# Designing a minibinder for a GYD domain-containing protein

How does a binder grip a surface whose side chains are mostly small? This site, on a GYD domain-containing protein from Nitrobacteraceae, is largely helical and rich in alanine and glycine, with a few leucines and threonines and some charged residues. A partner must cover the nonpolar surface closely while accommodating those charges.

Target sequence: MHFCLTGQYTPRALNAILENPKTDRQEAARKLIEAAGGKLISMFSVAADGPGVLVIFDVPDPGAAPAISGLTVTAGTLQNVKLTRLFTQDEIKQVRQNAAKLRSSYTPPGS

Starting binder, 66 residues: SAVEERIEELLRELRVGIRMFRKFKEEAKAGKLSEEEAREIGEAKPRFFEMVREKLERAFEELERQ

Predicted complex (target, then binder):
């Protein structure tokens, strides 16, 4: 299951980064995601609305995404964290096929 | 119910959280974490479980009102 996590650095996290600018935030994210049983796909810095990150990852357990975000918040690293469920193009094709089957069985209200 | 589904989601989050912190403890023993990483994870652990506990308590209260 693919997810996108976006978040803003807290003031304390940003100050810590500026004091240690060689810190590898992608490696830190990779370690966290792997500890949750997942894989890091991509990570980007985001400049809008303050410094932050956009992280795309894949996890086998749907509970892993909120556990990852929960650790980033409780560690004081990120704030305003949002999780978005992503579908691959193969997954969305399957969803569309299933919806087409369901539509033929659905009785609309008022029938 | 929606609250029952939320409780199930929180239980899955808790399960993964336990596994994550166990994994980080193993990595610390193997020397794979910096001192800063180990400190951050150690501070996060009690806060993580407190946050999940608080969400579960809210969900149980809501379930009791149904």
């Amino acid at each position: 299951m693919h997810f996108c996590l976006t978040g803003q650095y807290t003031p304390r996290a940003l100050n810590a980064i500026l004091e240690n600018p060689k810190t590898d935030r992608q490696e830190a994210a990779r370690k966290l995601i792997e500890a949750a049983g997942g894989k890091l796909i991509s990570m980007f810095s985001v400049a809008a609305d303050g410094p932050g990150v956009l992280v795309i990852f894949d996890v086998p357990d749907p509970g892993a995404a909120p556990a990852i975000s929960g650790l980033t918040v409780t560690a004081g690293t990120l704030q305003n964290v949002k999780l978005t469920r992503l579908f691959t193009q193969d997954e969305i094709k399957q969803v569309r096929q299933n919806a087409a089957k369901l539509r033929s069985s659905y009785t609309p209200p008022g029938s | 119910s929606a609250v029952e589904e939320r409780i199930e989601e929180l239980l899955r989050e808790l399960r993964v959280g336990i596994r994550m912190f166990r994994k980080f403890k193993e990595e610390a023993k193997a020397g794979k974490l910096s001192e800063e990483e180990a400190r951050e994870i150690g501070e996060a652990k009690p806060r993580f479980f407190e946050m999940v506990r608080e969400k579960l308590e809210r969900a149980f209260e809501e379930l009791e009102r149904q």

Every structure and every effect on binding described here comes from computational prediction, not measurement. Each trial mutates the working design, meaning the best so far, and is compared with it.

## 1. Met20Leu

Met20, on the binder's first helix, lies against the target's Ala35, Ala36, Ala67 and Leu71. Replacing it with leucine is predicted to be very harmful, and the binder can no longer be placed reliably. Leucine is also nonpolar, but it is shorter and branched, so it probably cannot follow methionine's path between these residues. Met20 stays.

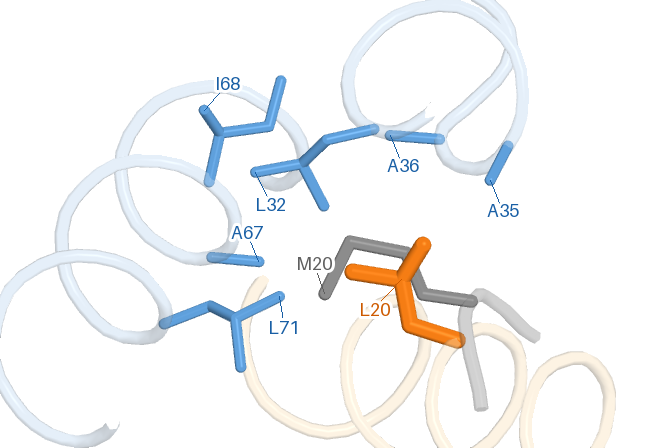
Met20Leu near the target's Ala35, Ala36, Ala67 and Leu71, with the old side chain gray, the new one orange and target residues blue. Throughout, dashed lines are the polar contacts of just the one model drawn; the text counts only contacts that most of the models share.

## 2. Phe24Glu

One turn along, the binder's Phe24 covers the target's Lys31, Leu32 and Ala35. Glutamate here is predicted to destabilize the complex severely, leaving no dependable binding mode. Although a lysine is nearby, pressing a carboxylate against leucine and alanine likely costs more than charge pairing could repay. The mutation is dropped.

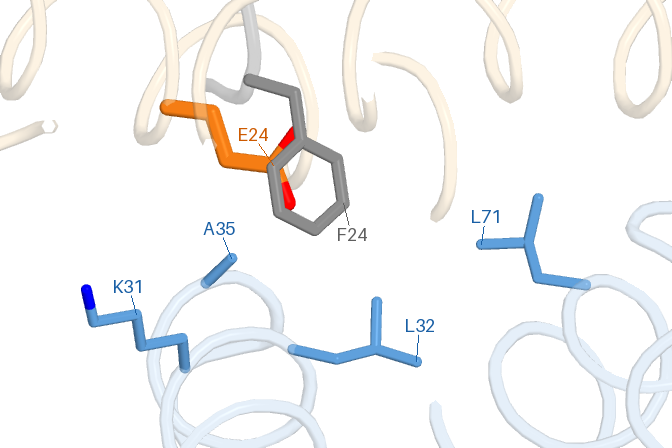
Phe24Glu beside the target's Lys31, Leu32, Ala35 and Leu71.

## 3. Lys23Met/Ala44Ser

The binder's Lys23 rests on the target's Ala35, while Ala44, on the second helix, meets the target's Ala75. Together the mutations are predicted to be harmful, and the binder's position becomes uncertain. Serine may be too polar for its alanine neighbor, but the loss of the lysine could equally be responsible. Neither is kept.

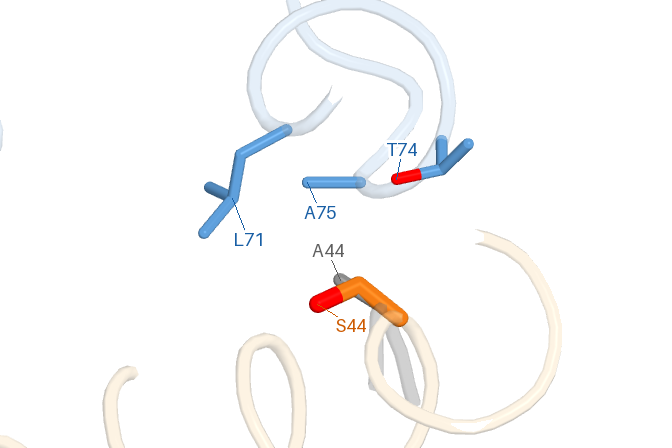
Ala44Ser near the target's Leu71, Thr74 and Ala75.

## 4. Lys32Phe

Lys32, in the binder's loop, makes a backbone hydrogen bond to the target's Lys31. Phenylalanine is predicted to destabilize the complex, and no trustworthy arrangement emerges. A backbone bond need not depend on its side chain, so the contacts leave this unexplained. The working design is unchanged.

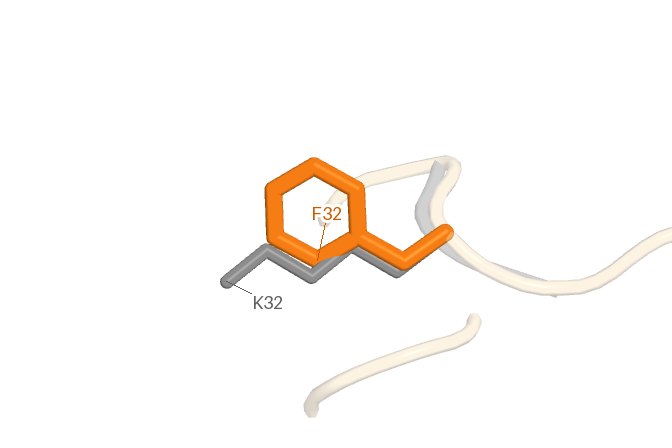
Lys32Phe, with no target residue close enough to be drawn.

## 5. Met20Phe

An aromatic ring now replaces the binder methionine that touches the target's Ala35, Ala36, Ala67 and Leu71. The predicted harm is large, with no reliable placement of the binder. Since leucine also fares badly, nonpolar character is evidently not enough, and the site seems to need a slender, flexible chain. Methionine remains.

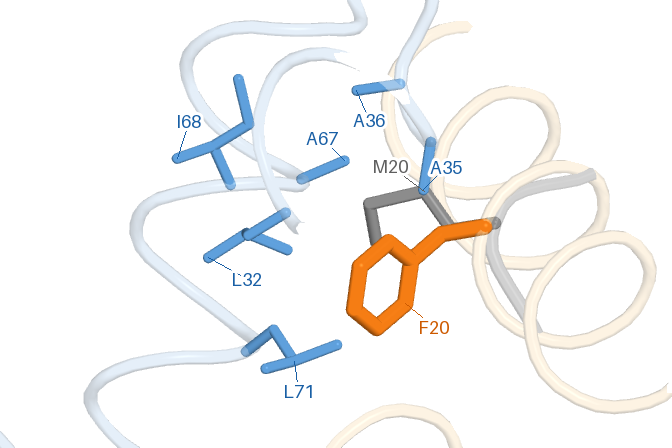
Met20Phe laid onto the earlier design's pose, among the target's Leu32, Ala35, Ala36, Ala67, Ile68 and Leu71.

## 6. Glu40Met/Met51Asn

On the binder's second helix, Glu40 grazes the target's Ala75, and Met51 lies on its Gly70 and Thr74. The pair is predicted to be harmless but brings no clear gain. Met40 only brushes Ala75 and Thr77, and Asn51 keeps just a faint contact with Thr74. The binder's Ala44 gains the target's Thr74, while Phe24 loses the target's Lys31. These positions may be tolerant, or the effects may cancel. Neither mutation is carried forward.

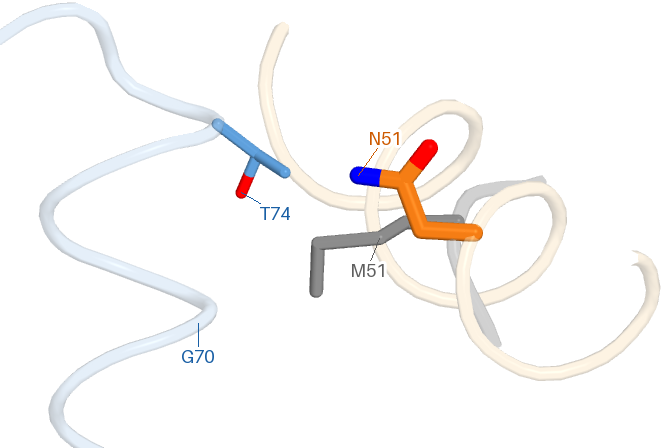
Met51Asn beside the target's Gly70 and Thr74.

## 7. Glu37Asp/Phe48Tyr

The binder's Glu37 forms a salt bridge with the target's Lys31, and Phe48 sits over the target's Ala67 and Gly70. This combination is predicted to be harmful. Asp37 makes no lasting target contact, Tyr48 keeps the old contacts and adds Thr74, and the binder's Val16 loses the target's Asp61. The lost bridge or the added hydroxyl could be the cost, and this trial cannot separate them. Both are discarded.

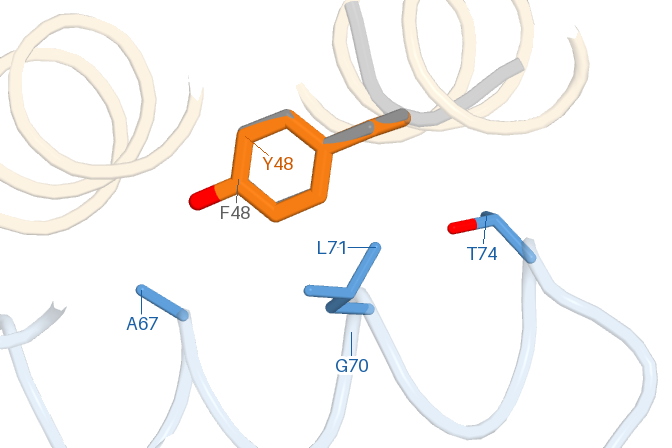
Phe48Tyr over the target's Ala67, Gly70, Leu71 and Thr74.

## 8. Phe24Leu

Leucine replaces the binder ring that covers the target's Lys31, Leu32 and Ala35. The change is predicted to stabilize the complex. Leu24 itself touches only Ala35, but the binder's Met20 now reaches the target's Leu32, and Ala44 reaches its Thr74. A smaller side chain that, unlike glutamate, stays nonpolar may let both helices settle closer. This becomes the working design.

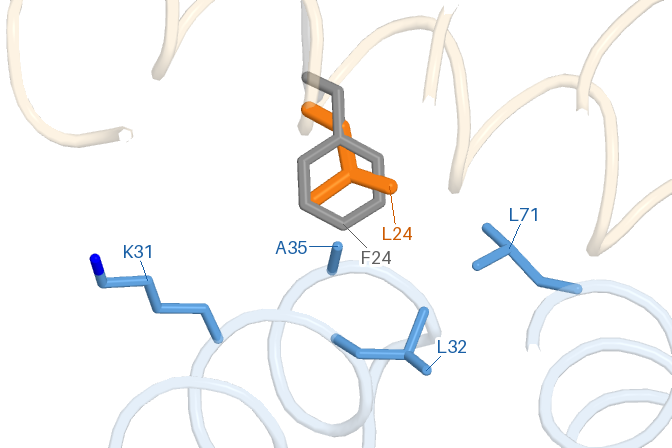
Phe24Leu beside the target's Lys31, Leu32, Ala35 and Leu71.

## 9. Leu11Glu

Leu11, on the binder's first helix, has no persistent contact with the target. Glutamate is predicted to be helpful. It makes no steady contact either, so the interface offers no explanation, though an effect on the binder's own helix or surface charge is possible. Glu11 joins Leu24 in the working design.

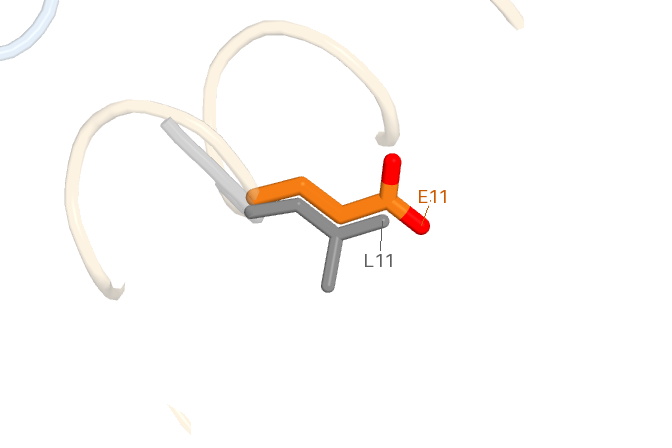
Leu11Glu, with no target residue near enough to be shown.

## 10. Glu13Tyr/Val16Phe

The binder's Glu13 lies against the target's Pro66 and Ala67, and Val16 nestles among its Ala36, Asp61, Gly63, Ala64 and Ala67. Introducing both aromatics is predicted to destabilize the complex greatly, and the binding mode becomes unresolved. Valine's close surroundings may have no room for a ring, although tyrosine could contribute too. The pair is rejected.

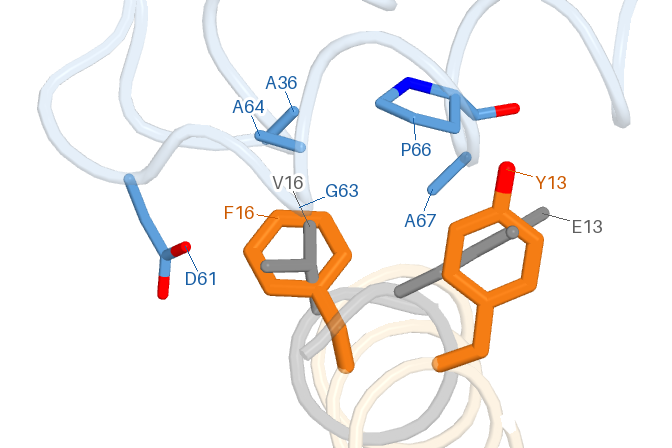
Glu13Tyr/Val16Phe near the target's Ala36, Asp61, Gly63, Ala64, Pro66 and Ala67.

## 11. Glu40Asp/Glu43Phe

In the working design, both of these second-helix glutamates lightly touch the target's Arg12. The prediction is that changing them is very harmful, with no convincing placement of the binder. Shortening one acid and removing the other may weaken attraction to the arginine, but such light contacts hardly explain so large a loss. Both glutamates stay.

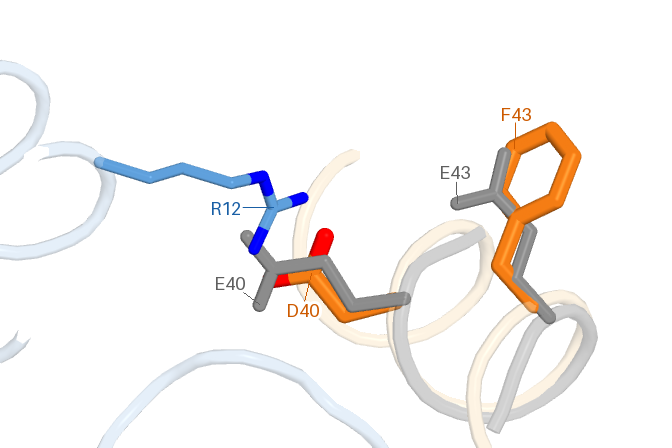
Glu40Asp/Glu43Phe laid onto the earlier design's pose, near the target's Arg12.

## 12. Lys25Glu

Lys25, on the binder's first helix, makes no steady contact with the target. Reversing its charge is predicted to be harmless, with essentially no change. Glu25 also stays clear of the target, which probably explains the tolerance. The working design keeps its lysine.

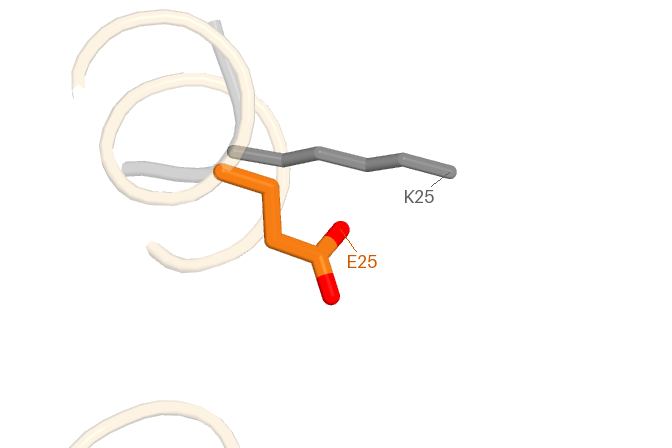
Lys25Glu, with no target residue within drawing range.

## 13. Val16Met/Phe48Leu

The binder's Val16 occupies the patch around the target's Gly63 and Ala64, while Phe48 covers the target's Ala67 and Gly70. Strong destabilization is predicted for the pair, and the binder has no well-defined position. Methionine may crowd the first patch, or leucine may cover the flat second patch less well than a ring. Neither is adopted.

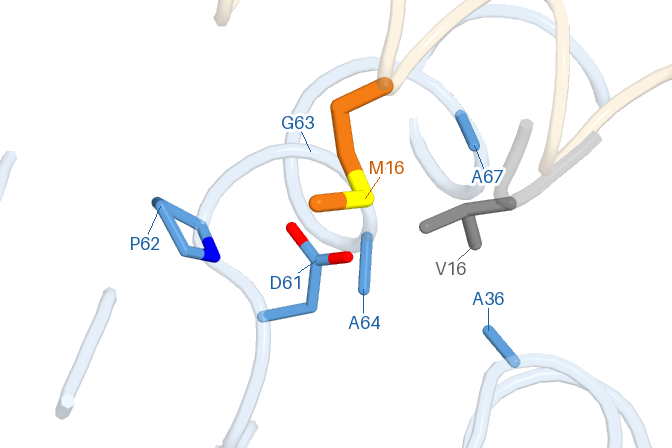
Val16Met laid onto the earlier design's pose, near the target's Ala36, Asp61, Gly63, Ala64 and Ala67.

## 14. Val16Pro/Leu24Trp

Both positions are on the binder's first helix, with Val16 against the target's Gly63, Ala64 and their neighbors, and Leu24 against its Ala35. The double mutation is predicted to be severely harmful and yields no credible binding mode. Proline tends to disrupt helices, and tryptophan adds bulk where trimming helped, so either could be responsible. Valine and leucine remain.

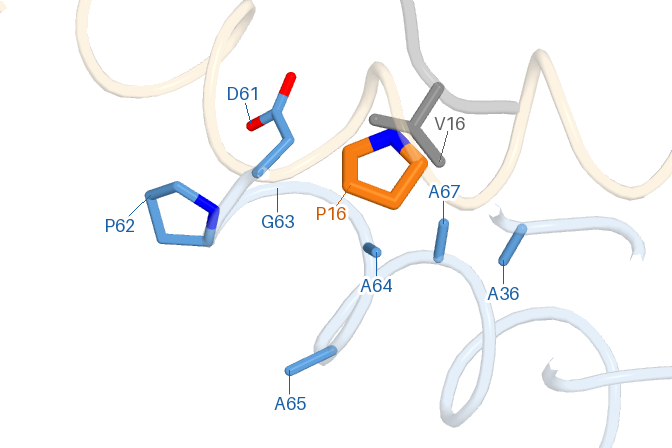
Val16Pro laid onto the earlier design's pose, near the target's Ala36, Asp61, Gly63, Ala64 and Ala67.

## 15. Glu37Asp

The binder glutamate that pairs with the target's Lys31 is shortened, this time alone. The change is predicted to be harmless, leaving the design about level. Asp37 instead forms a salt bridge with the target's Arg25, which may compensate. This casts suspicion on Phe48Tyr in trial 7, although the working design has changed since then. Glu37 is retained.

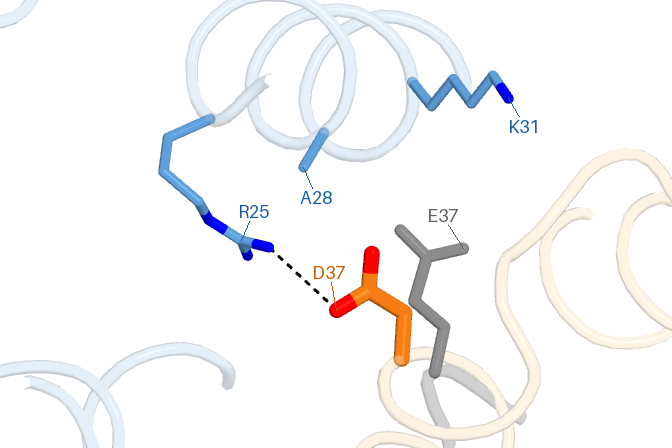
Glu37Asp near the target's Arg25, Ala28 and Lys31.

## 16. Lys25Glu/Glu27Leu

The binder's Lys25 has no steady target contact, and Glu27 just grazes the target's Lys31. Together the mutations are predicted to be helpful. Neither new residue holds a contact, and the binder's Leu33 loses its contact with that lysine, so the interface does not explain the gain. Because Lys25Glu alone is neutral, the benefit likely comes from Glu27Leu or from the combination. Both are kept.

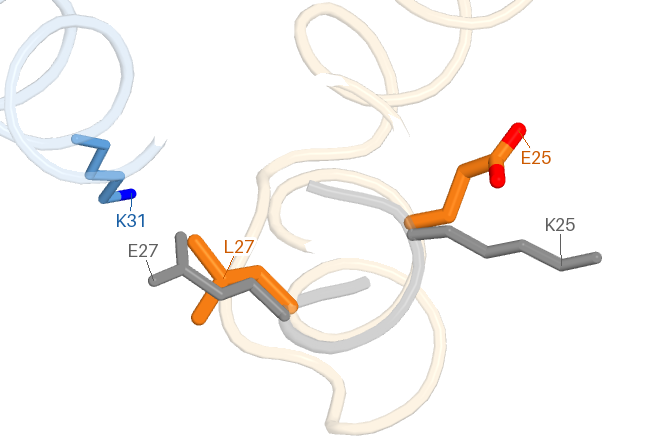
Lys25Glu/Glu27Leu near the target's Lys31.

## The final design

The best design carries Leu11Glu/Phe24Leu/Lys25Glu/Glu27Leu. It is predicted to bind far better than the starting design, and its interface is modelled with confidence.

Final sequence: SAVEERIEELERELRVGIRMFRKLEELAKAGKLSEEEAREIGEAKPRFFEMVREKLERAFEELERQ

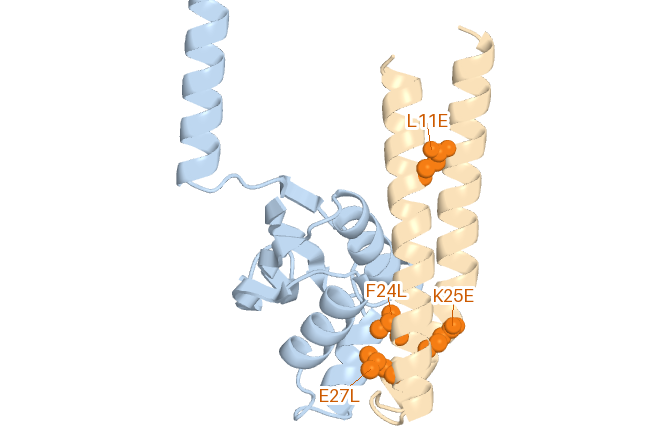
The whole final complex, with the target pale blue, the binder pale orange and side chains that differ from the start as orange spheres.

## What this target wants

The predictions favor a closely fitted nonpolar face on the binder's first helix. Position 20 favors flexible methionine, which in the final design spans the target's Leu32, Ala35, Ala36, Ala67, Ile68 and Leu71. Position 24 favors a medium nonpolar side chain, leucine, against the target's Leu32 and Ala35. Compact Val16 appears suited to the target's Gly63 and Ala64, and Phe48 on the second helix to its Ala67 and Gly70, though both were only changed alongside other mutations.

Around this core, the modelled salt bridges join the binder's Arg15, Glu37 and Glu43 to the target's Asp61, Lys31 and Arg12, respectively. Position 37 accepts either acid. The predictions also favor Glu11 and the Glu25/Leu27 pair, for reasons the contacts do not reveal.

The predictions argue against leucine or phenylalanine at binder position 20, an acid at 24 and phenylalanine at 32. Less certainly, they warn against bulk or proline at 16, tryptophan at 24, replacing Phe48, and disturbing the acids that face the target's Arg12.